Client: My target is a heme-degrading domain-containing protein from Bacillota, possibly just one domain of it. The site is a mostly helical surface, and the binder is a nanobody.

Target sequence: MDKTKLLEQEQTLQFEAFTHATGLDIALRIIAKVKERAKKTVGIRIVHNDLLILHYLMDGRGESPWLNRKEKTVMDSGHSSLHTFLYAEEVPEFKAWESNPEYAVCGGGFPIIENGEVTGVICVSGLDHLEDHNLIVESIGEVLLQTA

Starting nanobody: QVQLQESGGGLVQAGGSLRLSCTTSGFTLSTIIMSWFRQAPGEEREFVGAIFGFSGYTYYADSVKGRFTISRDNAKNTFYLQMNSLKTEDTAVYYCAALGVSVDSSGNLLRVLYWGQGTQVTVSS

Predicted structure:
């Protein structure tokens, strides 16, 4: 993944107004993609304005710390958790997070950005971390196209 | 600035095929979401399909899935809508669109769709 293209995703994939209904729509699109593409299942976690608005485990998923770790990584960095993975060799803080069990230096967390401000996070865990990341950004893109 | 130009519309028999082109300027196809919409007389615009620049992921409306294919040629700043097995219900003005970001007078980022002028597709029985 090109580091520059990842930052461009964050600039493009922003909302004018993110609602709880928007979050549900995104989660349902993620679930549909997983059912179509994968033999595994995922967990989904969405936090908006410090409120947990969705935490959903597909059949077969148990309790997992990865959703909370991805949330913290996004909120503390202001970037996707994949960003912290790609920049870990350049940003000592991200490098240190690789050995800290509170963080997840890997894909699968993406900031909810409203008018340039990070207001929450969408997290997915269960597939390869690049696939987890792509599930989120593709689902956001579909929602943005639908509301245009 | 951002400009989109459709071409390739026309009259085609039901069951036939047609390829629309959208030439773009003012942005790089590899970083944006490019889409096709259509509008029949008296109807609202409806989504047809999109290609996601960052991954190549394609997404289609149910009414065209399996019949229409979106592709791109980044070197030509052009993306395409290949329409096969056309039906009279596909008659519409087809628009290409780009999902982008603009800045309002207060400095806030806004999601916008930049629109082309449209090209007429007419499917006769």
């Amino acid at each position: 993944m090109d580091k520059t293209k990842l930052l461009e995703q964050e600039q493009t994939l922003q909302f004018e107004a993110f609602t709880h209904a928007t979050g549900l729509d995104i989660a349902l699109r993620i679930i549909a993609k997983v059912k179509e593409r994968a033999k595994k299942t995922v967990g989904i976690r969405i936090v908006h304005n410090d409120l947990l608005i969705l935490h959903y485990l597909m059949d077969g998923r148990g309790e997992s710390p990865w959703l909370n770790r991805k949330e913290k990584t996004v909120m503390d960095s202001g970037h996707s958790s994949l960003h912290t993975f790609l920049y870990a060799e350049e940003v000592p803080e991200f490098k240190a997070w690789e050995s800290n069990p509170e963080y997840a230096v890997c894909g699968g967390g993406f900031p909810i950005i409203e008018n340039g401000e990070v207001t929450g996070v969408i997290c997915v865990s269960g597939l390869d971390h690049l696939e987890d990341h792509n599930l989120i950004v593709e689902s956001i893109g579909e929602v943005l196209l639908q509301t245009a | 600035q951002v400009q989109l130009q459709e071409s390739g519309g026309g009259l085609v028999q039901a069951g036939g095929s047609l390829r629309l082109s959208c030439t773009t300027s003012g942005f790089t196809l590899s970083t944006i979401i490019m889409s096709w919409f259509r509008q029949a007389p008296g109807e609202e615009r409806e989504f047809v399909g999109a290609i996601f620049g960052f991954s190549g992921y394609t997404y289609y409306a149910d009414s065209v899935k399996g019949r229409f294919t979106i592709s791109r040629d980044n070197a030509k700043n052009t993306f395409y809508l290949q329409m096969n097995s056309l039906k009279t219900e596909d008659t519409a003005v087809y628009y290409c669109a780009a999902l982008g970001v603009s800045v309002d007078s207060s400095g806030n980022l806004l999601r916008v769709l930049y629109w082309g002028q449209g090209t007429q597709v007419t499917v006769s029985s």

Consultant: Every structure and outcome here comes from computation, not measurement. Numbering runs sequentially along each chain, without an antibody scheme. Swaps are always in the binder, and the partners they touch are in the target. Each step is compared with the incumbent, the best design so far.

Client: Binder A50 grazes target L145, F52 rests on E138, G141, E142 and L145, and R111 lies against L144. If I drop A50→L + F52→T + R111→W from the panel, do I miss a better binder?

Consultant: No, drop it; predicted binding declines sharply. No reliable pose emerges, so the new contacts are unknown. Threonine probably cannot cover the helix as phenylalanine does, though either bulky newcomer could also be responsible.

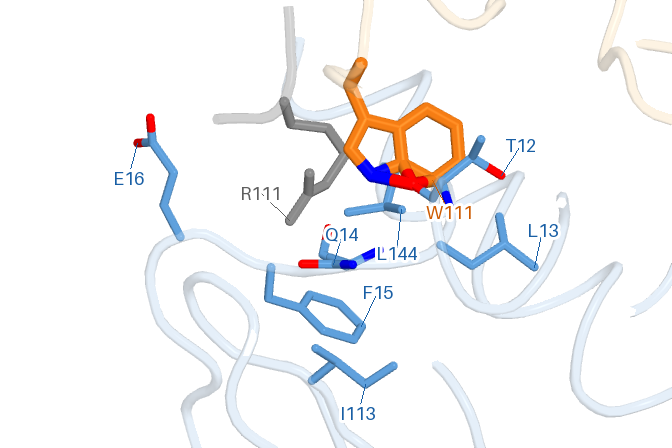
R111→W near target T12, Q14, E16 and L144, with the old side chain gray, the new one orange and target residues blue. Throughout, dashed lines are the polar contacts of just the one model drawn; a bond that most other predictions lack is treated as absent in the text.

Client: Binder S30 only brushes target K5, while L113 sits on A148. Would S30→D + L113→F be a gain or a loss?

Consultant: A large predicted gain, making this the incumbent. D30 in CDR1 forms a salt bridge with K5, and F113 in CDR3 stays on A148. Binder T31 gains a hydrogen bond to E8, and L99 replaces V101 against T12. Charge pairing and a broader hydrophobic face may both help, but their shares are unresolved.

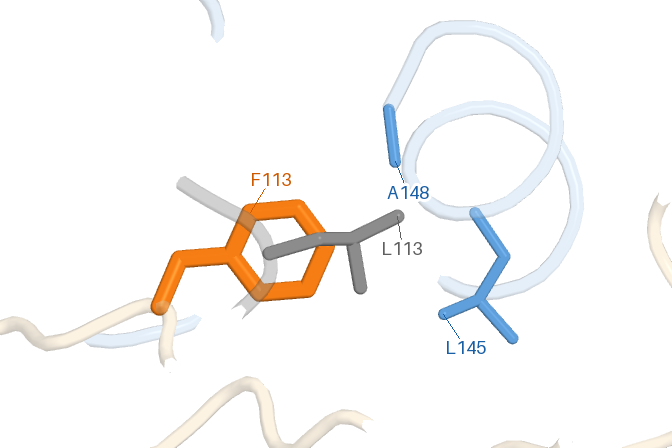
L113→F beside target L145 and A148.

Client: In CDR2, F54 leans on target V137. Is F54→W better, worse or the same as the incumbent?

Consultant: Better, by prediction, and it carries forward. W54 lies against M1, Q9 and L13 instead. Binder R111 picks up Q14, while S55 loses its hydrogen bond to E138 and Y57 leaves R37. The larger indole probably helps by reaching across more of the target's N-terminal stretch.

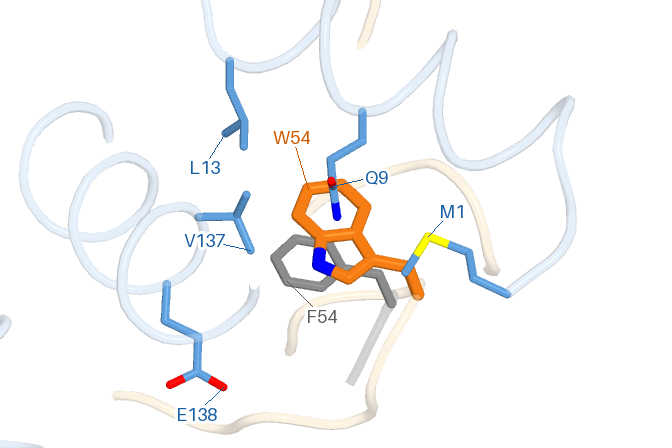
F54→W among target M1, Q9, L13, V137 and E138.

Client: Binder T31 touches target E8, W54 covers M1, Q9 and L13, and L99 spans T12 and L144. What does T31→R + W54→S + L99→N do to binding?

Consultant: It greatly weakens predicted binding, leaving no trustworthy pose, so the incumbent stays. Replacing two hydrophobic side chains with polar ones plausibly strips away useful packing, although the long arginine may contribute.

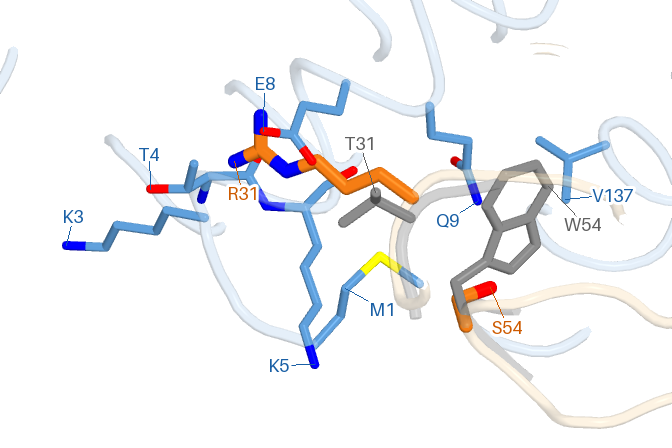
W54→S + T31→R laid onto the earlier design's pose, near target M1, K5, E8 and Q9.

Client: Binder Y59 hydrogen-bonds to target R29 and Q146 and touches E142. L110 skims Q14 and N115. R111 contacts T12, Q14 and L144 and forms a salt bridge with E16. Would skipping Y59→R + L110→N + R111→Q cost me a better binder?

Consultant: No, it is expected to bind about the same, so the incumbent stands. R59 pairs with E142 but sits near the positive R29 and K33, which may cancel the benefit. N110 has no lasting contact. Q111 hydrogen-bonds to the backbone of T12 and Q14, perhaps making up for the lost salt bridge.

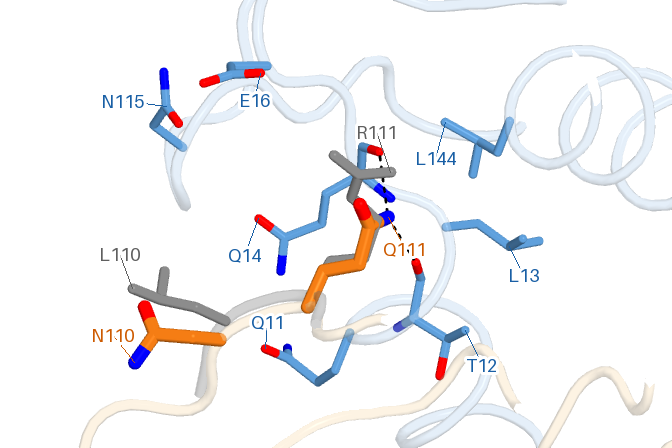
R111→Q + L110→N near target T12, Q14, E16, N115 and L144.

Client: Binder D30 pairs with target K5, and F113 covers L145 and A148. L109 touches Q11, and its backbone hydrogen-bonds to Q14. Is D30→S + L109→P + F113→L a gain or a loss?

Consultant: A predicted loss, so it is set aside. S30 and L113 scarcely reach K5 and A148. P109 keeps Q11 but loses the hydrogen bond, possibly because proline restricts the backbone and lacks an amide hydrogen. Undoing the earlier helpful pair probably costs something too, so proline cannot be singled out.

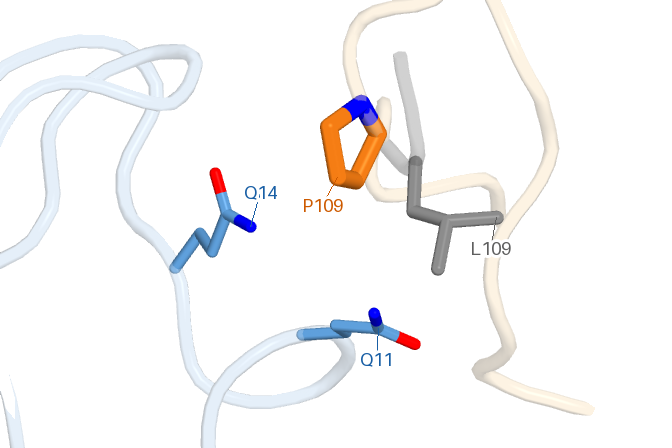
L109→P beside target Q11 and Q14.

Client: In CDR3, V101 and L109 both touch target Q11, while R111 reaches T12, Q14, E16 and L144. Is V101→T + L109→I + R111→S better, worse or the same?

Consultant: Better in the predictions, and it becomes the incumbent. T101 and I109 stay on Q11, and I109 preserves the backbone bond to Q14. S111 nestles against T12 and Q14, hydrogen-bonding to the T12 backbone. A small polar residue may fit this spot more easily, and the E16 salt bridge seems dispensable, but the contacts don't show which swap helps.

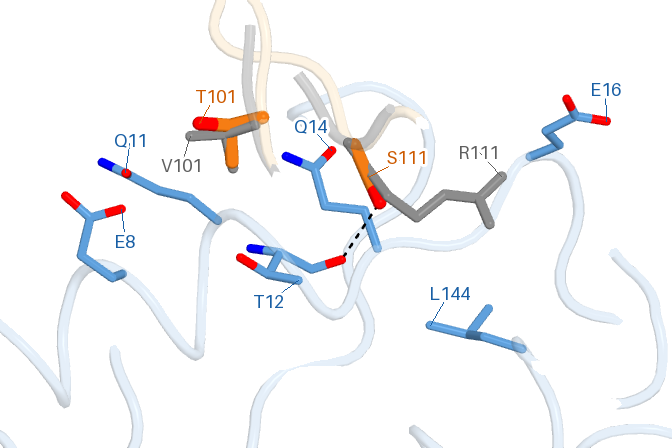
R111→S + V101→T near target Q11, T12, Q14, E16 and L144.

Client: Binder W54 now covers target K5, Q9, T12 and L13. Y57 rests on E138 and hydrogen-bonds to K33 and E142, and I109 meets Q11 and Q14. I'm tempted to drop W54→Y + Y57→K + I109→D. Would I miss an improvement?

Consultant: No, drop it; computed binding falls steeply, and the binder cannot be placed with confidence. Possible causes are the smaller ring at 54, the missing ring and hydroxyl at 57, and a charge replacing hydrophobic packing at 109.

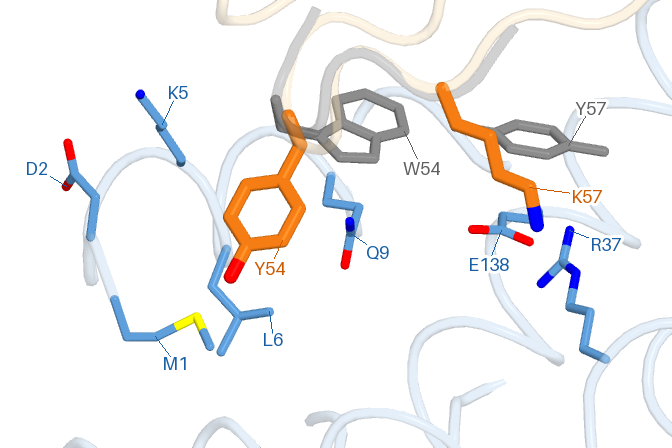
W54→Y + Y57→K laid onto the earlier design's pose, near target K5, Q9, R37 and E138.

Client: Binder S35 just reaches target L145, and L99 lies against T12 and L144. What does S35→N + L99→D do?

Consultant: It severely weakens modelled binding and is not kept. With no dependable pose, I can only infer that aspartate is costly to bury beside L144. Both polar replacements of L99 appear in much poorer variants, though neither comes alone.

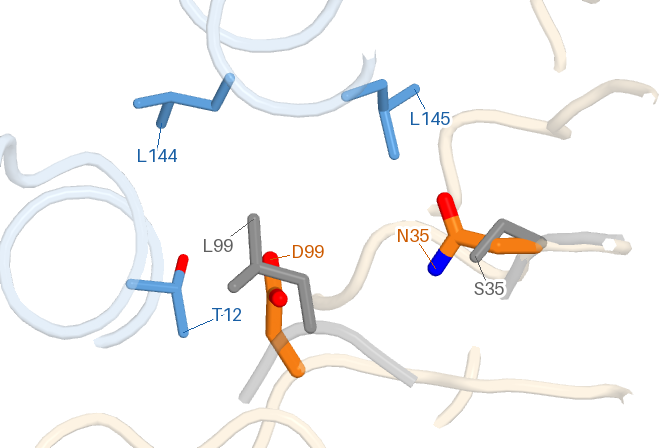
L99→D + S35→N near target T12, L144 and L145.

Client: Binder T31 meets target E8, Y57 bonds to K33 and E142, and F113 covers L145 and A148. Would T31→Y + Y57→R + F113→Y be a gain or a loss?

Consultant: A large predicted loss, so the incumbent remains. The pose shifts: Y31 has no stable partner, R57 lies against the likewise positive R37, and Y113 retains L145 and A148. Binder I32 and I33 gain contacts, but D30 loses K5 and F37 loses A148. Charge repulsion and the vanished Y57 hydrogen bonds are plausible causes, as is bulk at 31.

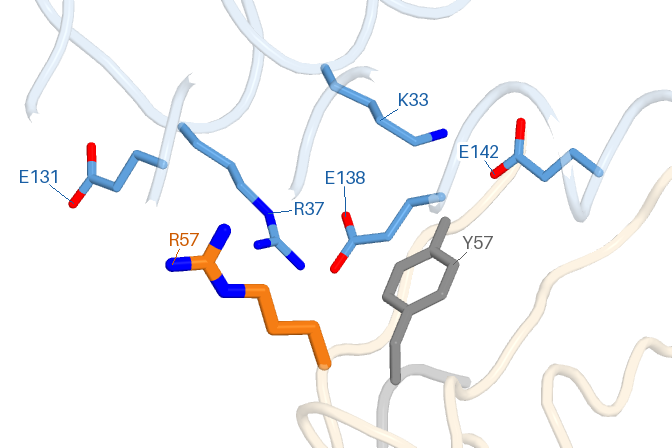
Y57→R among target K33, R37, E138 and E142.

Client: I33 in CDR1 sits against target L145. Is I33→R better, worse or the same?

Consultant: Far worse by prediction, with no credible pose, so isoleucine stays. Here one swap accounts for the result. A long, charged side chain probably cannot be accommodated where a compact hydrophobic one meets the target's leucine.

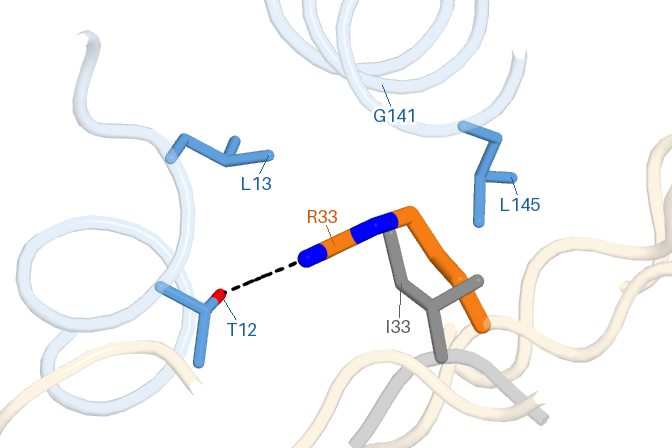
I33→R near target T12, L13, G141 and L145.

Client: Binder T31 touches target E8, and G100 grazes T12. What does T31→K + G100→T do to binding?

Consultant: Nothing notable; predicted binding holds steady, and the incumbent is unchanged. K31 rests on E8 without forming a salt bridge, and T100 only brushes E8 and T12. Binder T101 gains a hydrogen bond to E8 and Y59 settles against Q146, without evident benefit. Both swapped positions seem to have some latitude.

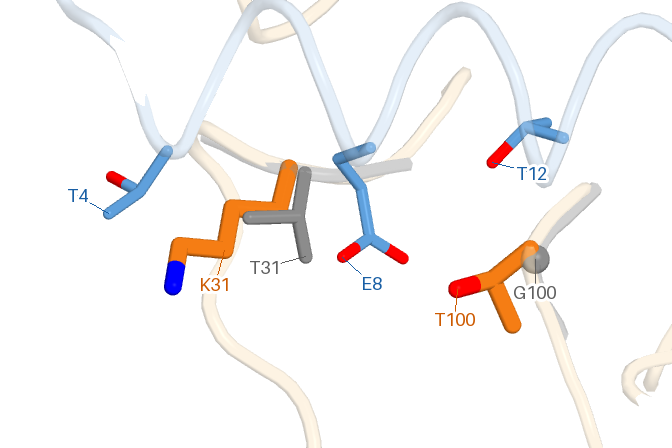
T31→K + G100→T near target T4, E8 and T12.

Client: Binder L110 makes only glancing contact with target Q14. Would omitting L110→Y mean missing a better binder?

Consultant: No, its expected binding is about the same, and leucine stays. Y110 merely skims Q11 and Q14, suggesting an edge position where a ring has little to cover.

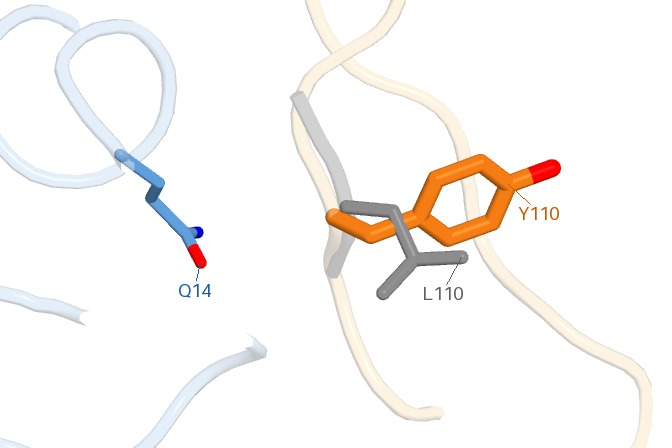
L110→Y beside target Q14.

Client: Binder T31 meets target E8, Y59 bonds to R29 and Q146, and F113 lies over L145 and A148. Is T31→I + Y59→L + F113→N a gain or a loss?

Consultant: A heavy predicted loss, so none carries forward. I31 loses steady contact, L59 touches E142 without either hydrogen bond, and N113 hardly reaches A148. Binder F37, A50 and W54 also lose A148, L145 and T12, respectively. Since R59 gives up those hydrogen bonds in a neutral variant, I suspect the reduced cover over the target's C-terminus, though arginine's salt bridge complicates that comparison.

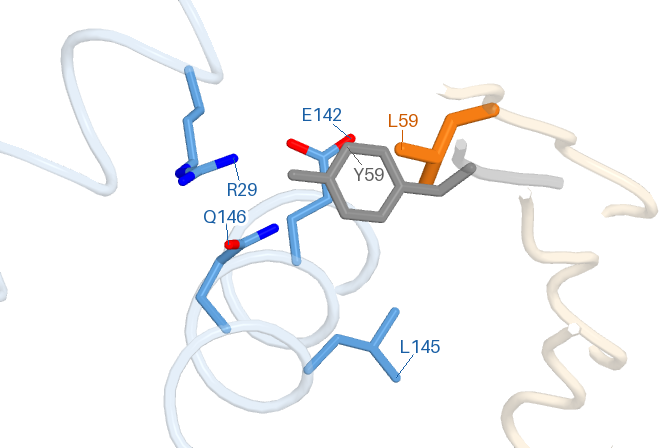
Y59→L near target R29, E142, L145 and Q146.

Client: Binder I33 touches target L145, F52 covers E138, G141 and L145, and S111 sits at T12 and Q14. Is I33→M + F52→V + S111→Y better, worse or the same?

Consultant: Far worse in the predictions, and the incumbent holds. The binder adopts a different pose, with M33 on L145 and Q146 and V52 lacking a stable partner. Y111 moves to N134 and E138, hydrogen-bonding to E138 and, through its backbone, Q9. Losing the flat ring over G141 may unseat the binder, which would also fit the F52→T variant, but the other swaps could contribute.

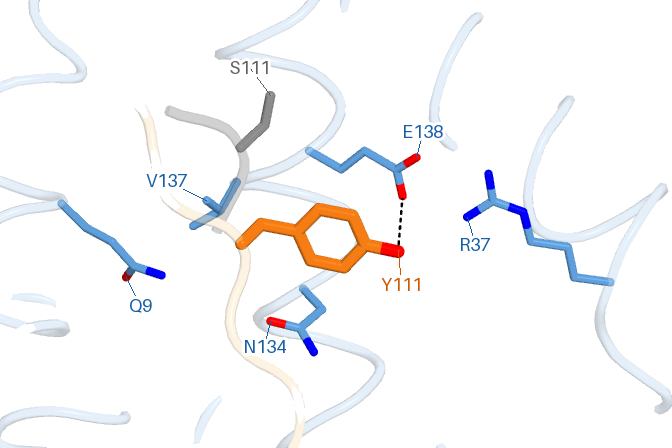
S111→Y with the old binder laid onto the new pose, near target Q9, N134 and E138.

Client: Which design comes out best overall?

Consultant: The one carrying S30→D + F54→W + V101→T + L109→I + R111→S + L113→F. It is predicted to bind far better than the start, with a confidently modelled interface.

Its sequence: QVQLQESGGGLVQAGGSLRLSCTTSGFTLDTIIMSWFRQAPGEEREFVGAIFGWSGYTYYADSVKGRFTISRDNAKNTFYLQMNSLKTEDTAVYYCAALGTSVDSSGNILSVFYWGQGTQVTVSS

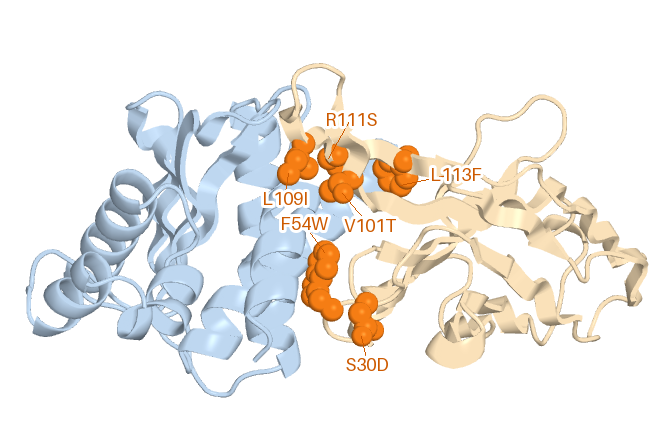
The whole final complex, with the target pale blue, the binder pale orange and side chains that differ from the start as orange spheres.

Client: So what does this target want from a binder?

Consultant: The predictions favor hydrophobic cover over its C-terminal end: binder I33 on L145, F52 over G141, L99 between T12 and L144, and F113 on L145 and A148, supported by framework F37 and F47. Along the target's N-terminal stretch, they favor tryptophan at binder position 54, aspartate at 30 facing K5, and T101, I109 and a small polar S111 beside Q11 to Q14. Binder Y57 and Y59 supply hydrogen bonds, while 110 appears tolerant.

The clearest evidence, from single swaps, is for tryptophan at 54 and against arginine at 33. Combined swaps also argue against small residues at 52, polar ones at 99, positive charge at 57, proline or aspartate at 109, and losing the ring at 113.